Mutations at the interface of an antibody Fv with an Advenella CsbD-like protein

A helical phenylalanine, within reach of both antibody chains, distinguishes this site on the CsbD-like protein from Advenella. Around it lie several acidic side chains and two short loops. Nothing here is measured: every structure and outcome is a computed prediction.

Target sequence: MIIFKNKWKADAFKVILKERWINLSTDELTEIGGDPEKLMSILQFDYGYPRKAAEREVKSFWASYSAAHV

Starting Fv: VH: QVQLQESGPGLVKPSETLSLTCTVSGGDDDYDNYAVGWIRQPPGKGLEWIGSISYSGSTEYNPSLKSRVTISVDTSKNQFSLKMNSMTAADTAVYYCARLRLRYIYGSGEPRRGTVRYWGQGTLVTVSS VL: QSALTQPPSVSGAPGQRVAISCTGSSAIIGNDNYVHWYQQLPRTAPKLLIYGGDIRPSGVPDRFSGSQSGTSASLVITGLQPEDEADYFCQSNDSDTDSLVFGTGTKVTVL

Modelled complex:
Amino acid sequence: MIIFKNKWKADAFKVILKERWINLSTDELTEIGGDPEKLMSILQFDYGYPRKAAEREVKSFWASYSAAHV
Amino acid sequence: QVQLQESGPGLVKPSETLSLTCTVSGGDDDYDNYAVGWIRQPPGKGLEWIGSISYSGSTEYNPSLKSRVTISVDTSKNQFSLKMNSMTAADTAVYYCARLRLRYIYGSGEPRRGTVRYWGQGTLVTVSS
Amino acid sequence: QSALTQPPSVSGAPGQRVAISCTGSSAIIGNDNYVHWYQQLPRTAPKLLIYGGDIRPSGVPDRFSGSQSGTSASLVITGLQPEDEADYFCQSNDSDTDSLVFGTGTKVTVL
């Protein structure tokens, strides 16, 4: 779970999410916020990911993001 | 803040054609993720999907209504139209236009219908002599 | 007759928990067919309440929750408030006809 200190960082994260998953809507990006569980649920719904695939994609994304953004 | 506004006549004579227009405003420009649908609700009753159209003009219709329904889009005006022929008293209802969030199947390039994300206010259409 | 069945009404006192069921065939619930829920206040248009089985849109209070298993889905309202008195509809897609399908509707009464 990422909690953003300001709107600029929250907006920047939405851009990174959208770049990775182009089909996420503006509403869904807001609803995900910094919550990996919501991202996983939305990927299963919007992209039709099988549950295990969604878990792997979210875990990989979070690890990569955390390494690049301390 | 997506807004949808229905417009058209509130009274239609039996056997005539209903013509409604929906104007969509606000929201992002991510058109590939959305379609516009028409849904109706007879007074005091449930909801019935009539049909939908993507911004590219691809249509889908309720099989029970398909023979008398045409849905179209004018993307330059953000306007979506419903025409329904051969109206009867059974067609008296509140008519909603709605913005549908399209859904992708994993590994598929073709979007599918998903959720009614935003609803218009609705317009009552009465079919009466 | 709708292919998604809901109880016609449920009721509860303020602060109580109510649950609304939504049942259908495997062509309508299950196999990539998620259930969505809409709240319709008196004389207003429906509003999206839950999508994808359990996801709350922005602005929906966390006292609303959804779940889905097998050919059944459920909407739960905890801490029932007077403003929750409304009609509630579930919705899914019919894989056989490529149609949007709405449930029969449930009136929630707050006592």
């Amino acid at each position: 779970m990422i909690i953003f200190k300001n709107k600029w960082k929250a907006d920047a994260f939405k851009v990174i999410l959208k770049e990775r998953w182009i089909n996420l809507s503006t509403d869904e990006l807001t609803e995900i916020g910094g919550d990996p569980e919501k991202l996983m649920s939305i990927l299963q719904f919007d992209y039709g990911y099988p549950r295990k695939a969604a878990e792997r994609e979210v875990k990989s994304f979070w690890a990569s993001y955390s390494a690049a953004h301390v | 803040q997506v807004q949808l506004q229905e417009s058209g006549p509130g009274l239609v004579k039996p056997s005539e054609t209903l013509s409604l227009t929906c104007t969509v405003s606000g929201g992002d420009d991510d058109y590939d993720n959305y379609a516009v649908g028409w849904i109706r609700q007879p007074p005091g009753k449930g909801l019935e999907w009539i049909g939908s159209i993507s911004y590219s003009g691809s249509t889908e219709y309720n099989p029970s209504l398909k023979s008398r329904v045409t849905i179209s889009v004018d993307t330059s005006k953000n306007q979506f139209s419903l025409k329904m022929n051969s109206m009867t008293a059974a067609d008296t209802a509140v008519y909603y236009c709605a913005r549908l969030r399209l859904r992708y199947i994993y590994g598929s390039g073709e979007p599918r219908r998903g959720t009614v994300r935003y609803w218009g206010q609705g317009t009552l259409v009465t079919v009466s002599s | 007759q709708s292919a998604l069945t809901q109880p016609p009404s449920v009721s509860g006192a303020p602060g109580q928990r109510v649950a609304i069921s939504c049942t259908g065939s495997s062509a309508i619930i299950g196999n990539d067919n998620y259930v969505h829920w809409y709240q319709q206040l008196p004389r207003t248009a429906p509003k999206l309440l839950i999508y994808g089985g359990d996801i709350r849109p922005s602005g929906v209070p966390d006292r609303f929750s959804g779940s889905q298993s097998g050919t059944s889905a459920s909407l739960v309202i905890t801490g029932l408030q007077p403003e929750d008195e409304a009609d509630y509809f579930c919705q899914s897609n019919d894989s056989d006809t490529d149609s949007l399908v709405f449930g029969t509707g449930t009136k929630v009464t707050v006592l």

HC and LC denote the binder's heavy and light variable domains, each numbered sequentially rather than by an antibody scheme. Initially, target Phe45 lies against HC Arg103 and LC Tyr34, His36 and Tyr51, while HC Arg101 and Arg117 pair with target carboxylates. Each variant is built on and compared with the current lead, at first the starting Fv.

(1) After HC p.Asp30Glu and p.Tyr104Val, predicted binding improves, and this variant becomes the current lead. In CDR-H1, Glu30 keeps the salt bridge to target Lys18 and, being one methylene longer, also reaches Ser25 and the Thr26 backbone. In CDR-H3, Val104 only grazes the target, where tyrosine made backbone hydrogen bonds with Asp46 and Gly48. The added reach of Glu30 may explain the gain, though neither mutation is tested alone.

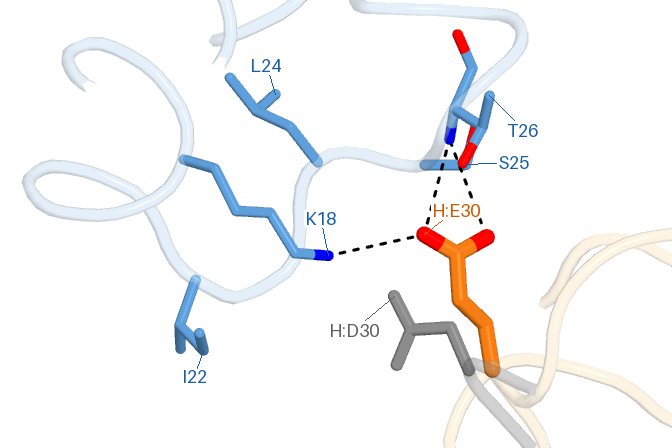
HC p.Asp30Glu beside target Lys18, Ser25 and Thr26, with the old side chain gray, the new one orange and target residues blue. The close-ups each come from a single predicted structure, whose polar contacts are dashed; a bond that most other predictions lack is treated as absent in the text.

(2) The binder bearing HC p.Arg101Glu and p.Tyr118His is predicted to underperform the current lead. Arg101 bridged target Glu28 and Asp46 and bonded to the Asn23 backbone. Glutamate trades these interactions for a hydrogen bond to Ser25 and brings negative charge close to Glu28, where repulsion is likely. HC His118 also loses the tyrosine's hydrogen bond to target Asp27.

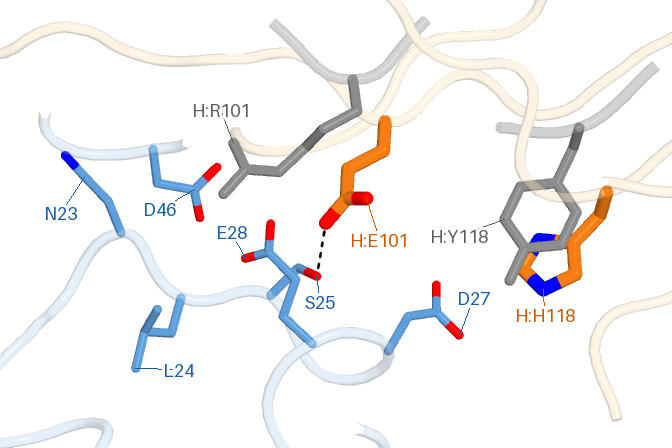
HC p.Arg101Glu and p.Tyr118His with target Ser25, Asp27, Glu28 and Asp46.

(3) Under HC p.Arg103Leu and LC p.Ile55Tyr, modelled affinity falls sharply. The complex cannot be placed reliably, so the new contacts are unknown. HC Arg103 had lain against target Phe45 and bonded to its backbone, which a leucine side chain cannot do. LC Ile55, in CDR-L2, had fitted against target Ser41 and Ile42, where a ring may be too bulky.

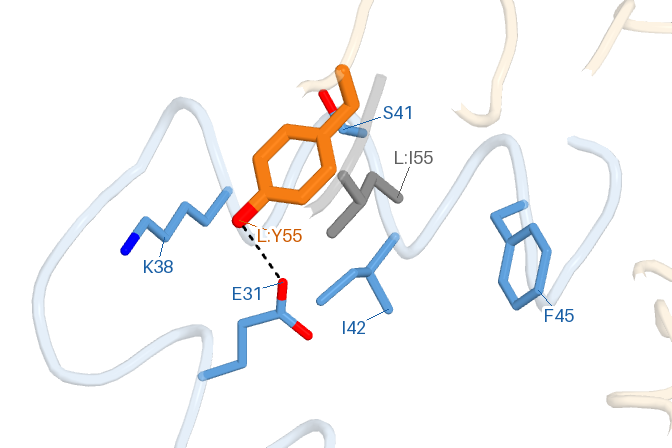
LC p.Ile55Tyr near target Ser41, Ile42 and Phe45.

(4) The variant with HC p.Arg117Thr and LC p.Ser58Ala is expected to be much less able to bind. HC Arg117 formed salt bridges with target Asp27 and Glu31, one helical turn apart; short, neutral threonine holds neither. LC Ala58 lacks the serine's backbone bond to Glu31, and HC Glu30 parts from target Lys18. The lost charge pairing is a plausible cause.

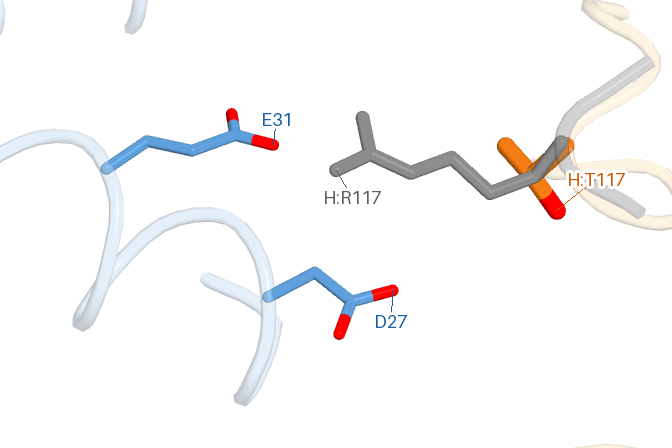
HC p.Arg117Thr opposite target Asp27 and Glu31.

(5) Given HC p.Tyr118Lys and LC p.Tyr34Leu, the binder will likely bind far worse. HC Lys118 finds no lasting partner, although tyrosine bonded to the acidic target Asp27, so positive charge alone seems insufficient. In CDR-L1, Leu34 rests on target Ser41 instead of Phe45, and LC Tyr51 also leaves Phe45, thinning the aromatic cluster.

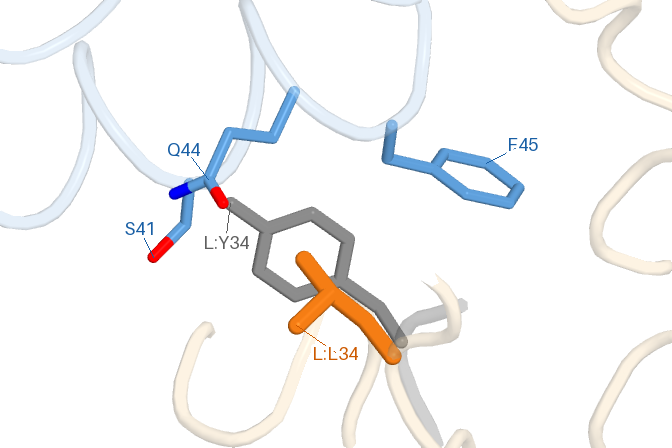
LC p.Tyr34Leu near target Ser41, Gln44 and Phe45, with the old binder superposed on the new pose.

(6) Carrying HC p.Tyr118Ile and LC p.Ser58Tyr, the binder forms a much weaker predicted interaction than the current lead. LC Tyr58 retains the backbone bond to target Glu31, but HC Ile118 cannot replace the bond to Asp27. HC Arg117 also stops packing against Asp27, and the salt bridge to target Lys18 is lost. Three replacements of HC Tyr118 now suggest that its long ring and hydroxyl suit this position.

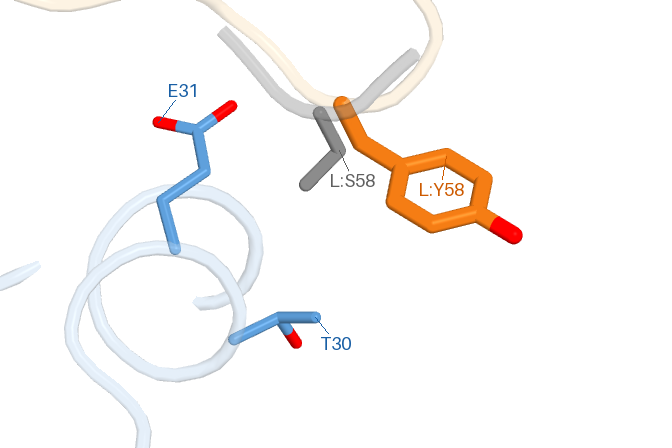
LC p.Ser58Tyr beside target Thr30 and Glu31.

(7) Following HC p.Arg101Lys and p.Thr115Met, computed binding improves, giving a new current lead. Lys101 preserves the salt bridges to target Glu28 and Asp46 and the bond to the Asn23 backbone, while adding packing against Ser25 and Glu28. Met115 lays its flexible, nonpolar side chain on target Phe45, which threonine scarcely reached. Either or both could contribute.

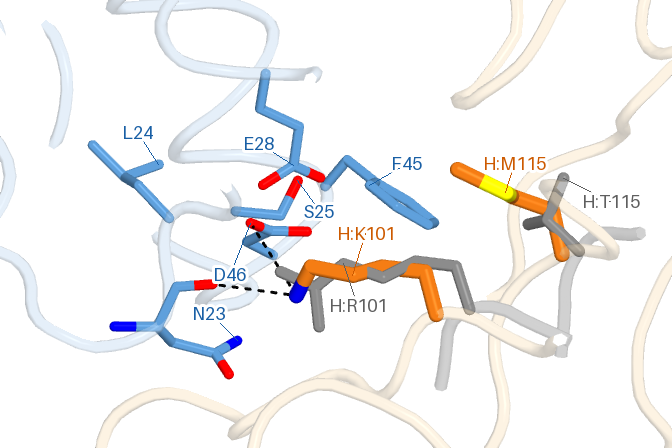
HC p.Arg101Lys and p.Thr115Met with target Asn23, Glu28, Phe45 and Asp46.

(8) The binder with HC p.Val36Trp and p.Val104His underperforms the current lead in the model. In that lead, Val104 packs against target Asn23 and shares a backbone bond with Asp46; histidine keeps both, adding a bond to Asn23 and contact with Tyr47. HC Trp36 reaches target Phe4, whereas valine had no stable contact, and the pose shifts, with CDR-H1 meeting target Asn6 and Trp8. The bulky tryptophan may disturb the fit despite these additions.

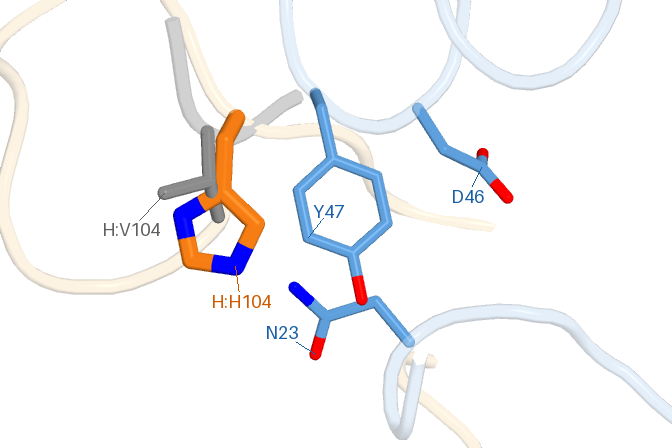
HC p.Val104His among target Asn23, Asp46 and Tyr47.

(9) With HC p.Asp28Ser and p.Asn33Thr, predicted affinity hardly moves, and the current lead stands. Asp28 no longer has a persistent contact in that lead, and serine merely brushes target Thr26. Thr33 packs against target Asn23 as asparagine did. Both CDR-H1 positions appear to tolerate small polar substitutes.

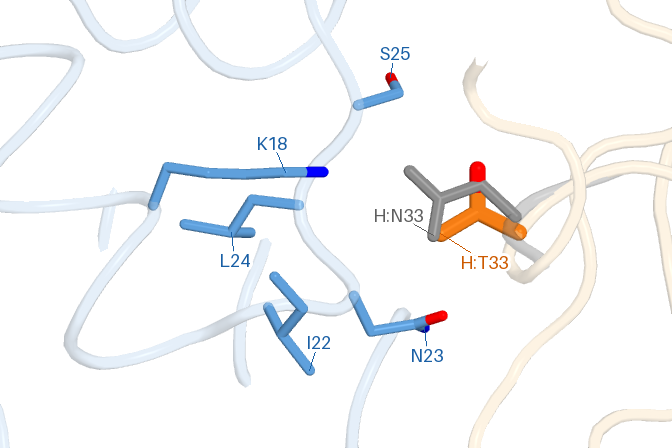
HC p.Asn33Thr near target Asn23 and Ser25.

(10) The mutations HC p.Arg117Tyr and LC p.Asp54Tyr are predicted to leave the binder far less able to bind. HC Tyr117 still lies against target Asp27 and hydrogen-bonds to Glu31, but both salt bridges disappear. LC Tyr54 packs on target Ser41, which aspartate only skimmed. Together with the threonine variant, this suggests that HC position 117 needs charge as well as reach.

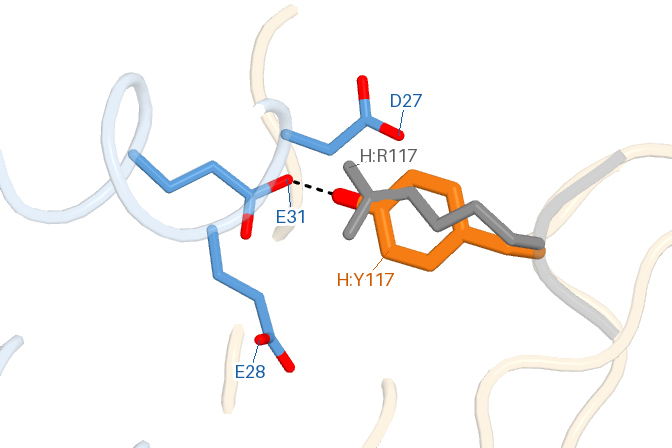
HC p.Arg117Tyr facing target Asp27, Glu28 and Glu31.

(11) If the binder receives HC p.Val104Arg and LC p.Ile55Trp, it will likely bind much worse. HC Arg104 reproduces the valine's contacts. LC Trp55 keeps target Ile42 but exchanges Ser41 for Glu31, while LC Tyr51 loses its bond to Glu31 and HC Glu30 its bonds to target Thr26. As with tyrosine, a large ring at LC position 55 may crowd the interface.

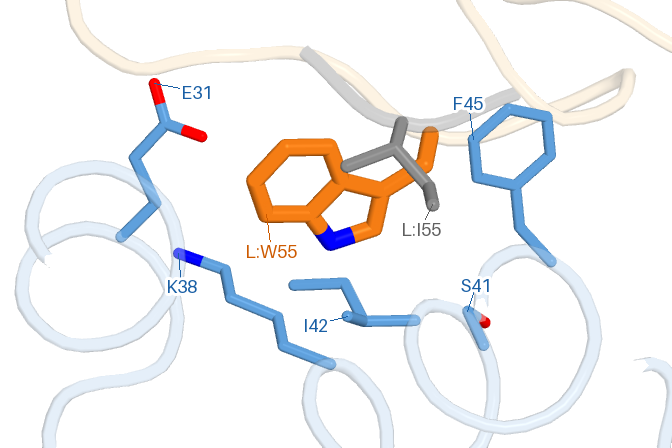
LC p.Ile55Trp near target Glu31, Ser41 and Ile42.

(12) Carrying HC p.Arg113Leu with LC p.Tyr34Phe and p.Asp54Thr, the binder forms a stronger modelled interaction and becomes the current lead. LC Phe34 packs against target Gln44 and Phe45 as tyrosine did, and LC Thr54 remains marginal at Ser41. Neither arginine nor leucine at HC position 113 engages the target, and HC Leu102 loses a backbone bond to target Asn23. The contacts do not explain the gain.

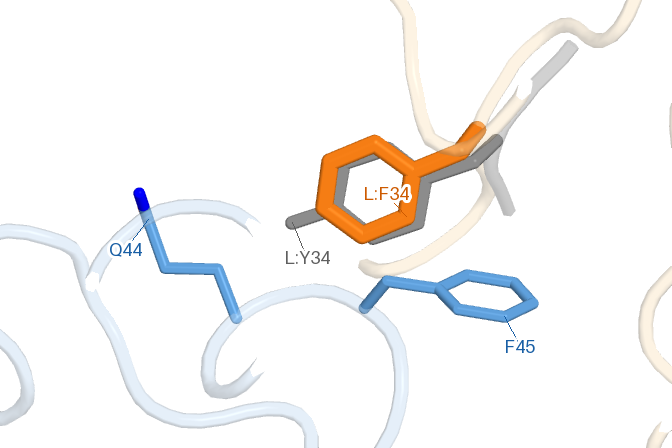
LC p.Tyr34Phe against target Gln44 and Phe45.

(13) After LC p.Tyr51Phe and p.Pro57Leu, predicted binding deteriorates. At framework position 51, phenylalanine packs against target Ile42 and Phe45 but lacks the hydroxyl that bonded to Glu31. HC Arg117 also loses its Glu31 salt bridge, although LC Ser58 gains a bond there. LC Leu57, like proline, hardly meets Glu31. The hydroxyl may therefore help organise the polar network around this glutamate.

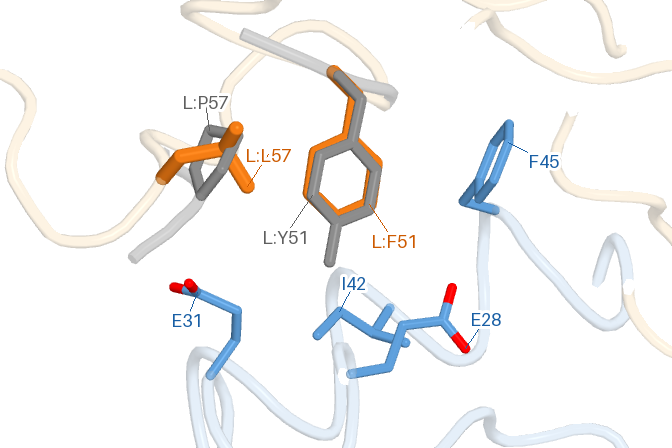
LC p.Tyr51Phe and p.Pro57Leu with target Glu31, Ile42 and Phe45.

(14) The binder bearing HC p.Ile105Met, HC p.Tyr106Phe and LC p.Ser58Asp is predicted to perform like the current lead and does not replace it. HC Phe106 retains packing against target Tyr49 and Pro50 and a backbone bond with Tyr47, so the hydroxyl seems dispensable. HC Met105 turns a glancing contact with target Gly48 into packing, without evident benefit. LC Asp58 keeps the backbone bond to target Glu31.

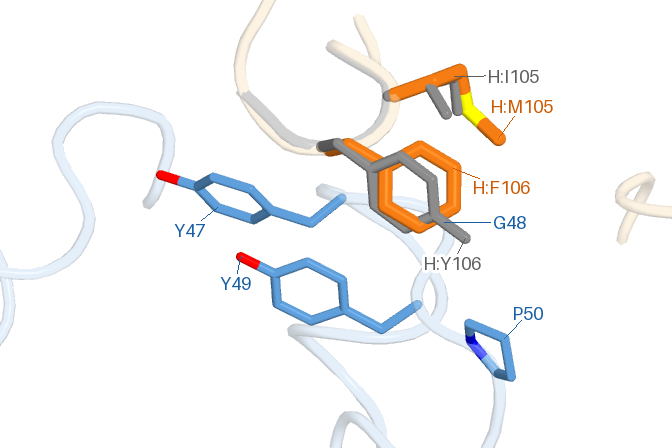
HC p.Tyr106Phe and p.Ile105Met along target Tyr47, Gly48, Tyr49 and Pro50.

(15) Under HC p.Ile105Thr and LC p.Phe34Tyr, computed affinity is essentially unchanged, and the current lead is kept. HC Thr105 is as peripheral as isoleucine, and a backbone bond gained at target Asn23 accompanies one lost at Tyr47. The restored LC Tyr34 covers target Gln44 and Phe45 just as phenylalanine does, suggesting that the ring matters more than the hydroxyl.

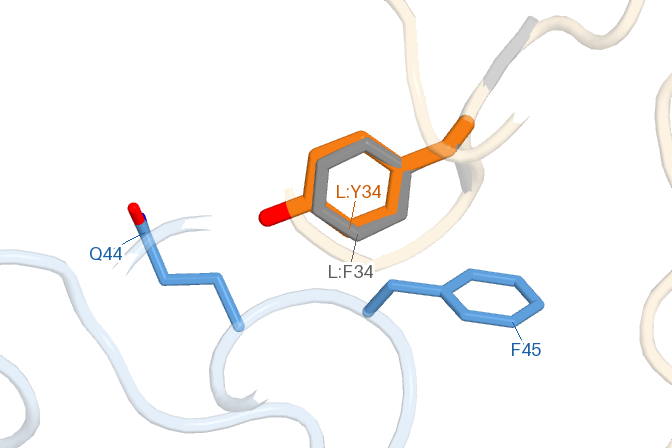
LC p.Phe34Tyr beside target Gln44 and Phe45.

Variant 12 is the best design overall, with a confidently modelled interface and far better predicted binding than the starting Fv. It carries HC p.Asp30Glu, p.Arg101Lys, p.Tyr104Val, p.Arg113Leu and p.Thr115Met, with LC p.Tyr34Phe and p.Asp54Thr.

Final Fv: VH: QVQLQESGPGLVKPSETLSLTCTVSGGDDEYDNYAVGWIRQPPGKGLEWIGSISYSGSTEYNPSLKSRVTISVDTSKNQFSLKMNSMTAADTAVYYCARLKLRVIYGSGEPRLGMVRYWGQGTLVTVSS VL: QSALTQPPSVSGAPGQRVAISCTGSSAIIGNDNFVHWYQQLPRTAPKLLIYGGTIRPSGVPDRFSGSQSGTSASLVITGLQPEDEADYFCQSNDSDTDSLVFGTGTKVTVL

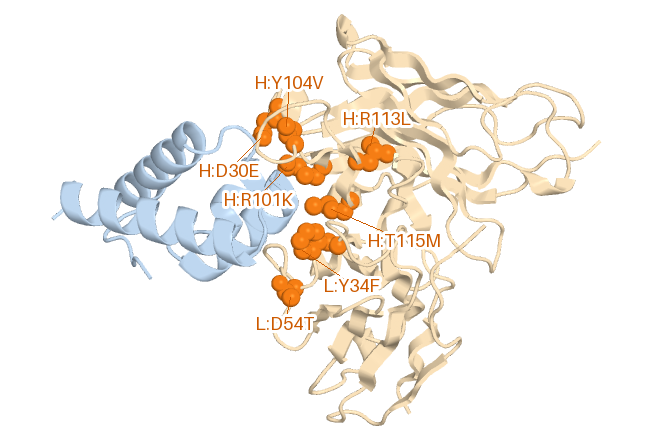
The final complex, with the target pale blue, the binder pale orange and side chains that differ from the start as orange spheres.

Because the mutations always come in groups, the preferences of individual positions remain inferences. Around target Phe45, the predictions favor an aromatic residue at LC 34, together with LC His36, LC Tyr51, HC Arg103 and HC Met115. For the target's acidic residues, they favor lysine or arginine at HC 101 near Asp46 and Glu28, arginine at HC 117 across Asp27 and Glu31, and tyrosine hydroxyls at HC 118 and LC 51. At the edges, glutamate at HC 30 suits target Ser25 and Thr26, isoleucine at LC 55 suits Ser41 and Ile42, and a ring at HC 106 suits Tyr49 and Pro50. HC 28, 33 and 105 appear tolerant. The predictions argue against negative charge at HC 101, replacing HC Arg117 or Tyr118, removing the ring at LC 34 or the hydroxyl at LC 51, and placing bulky aromatics at LC 55 or HC 36.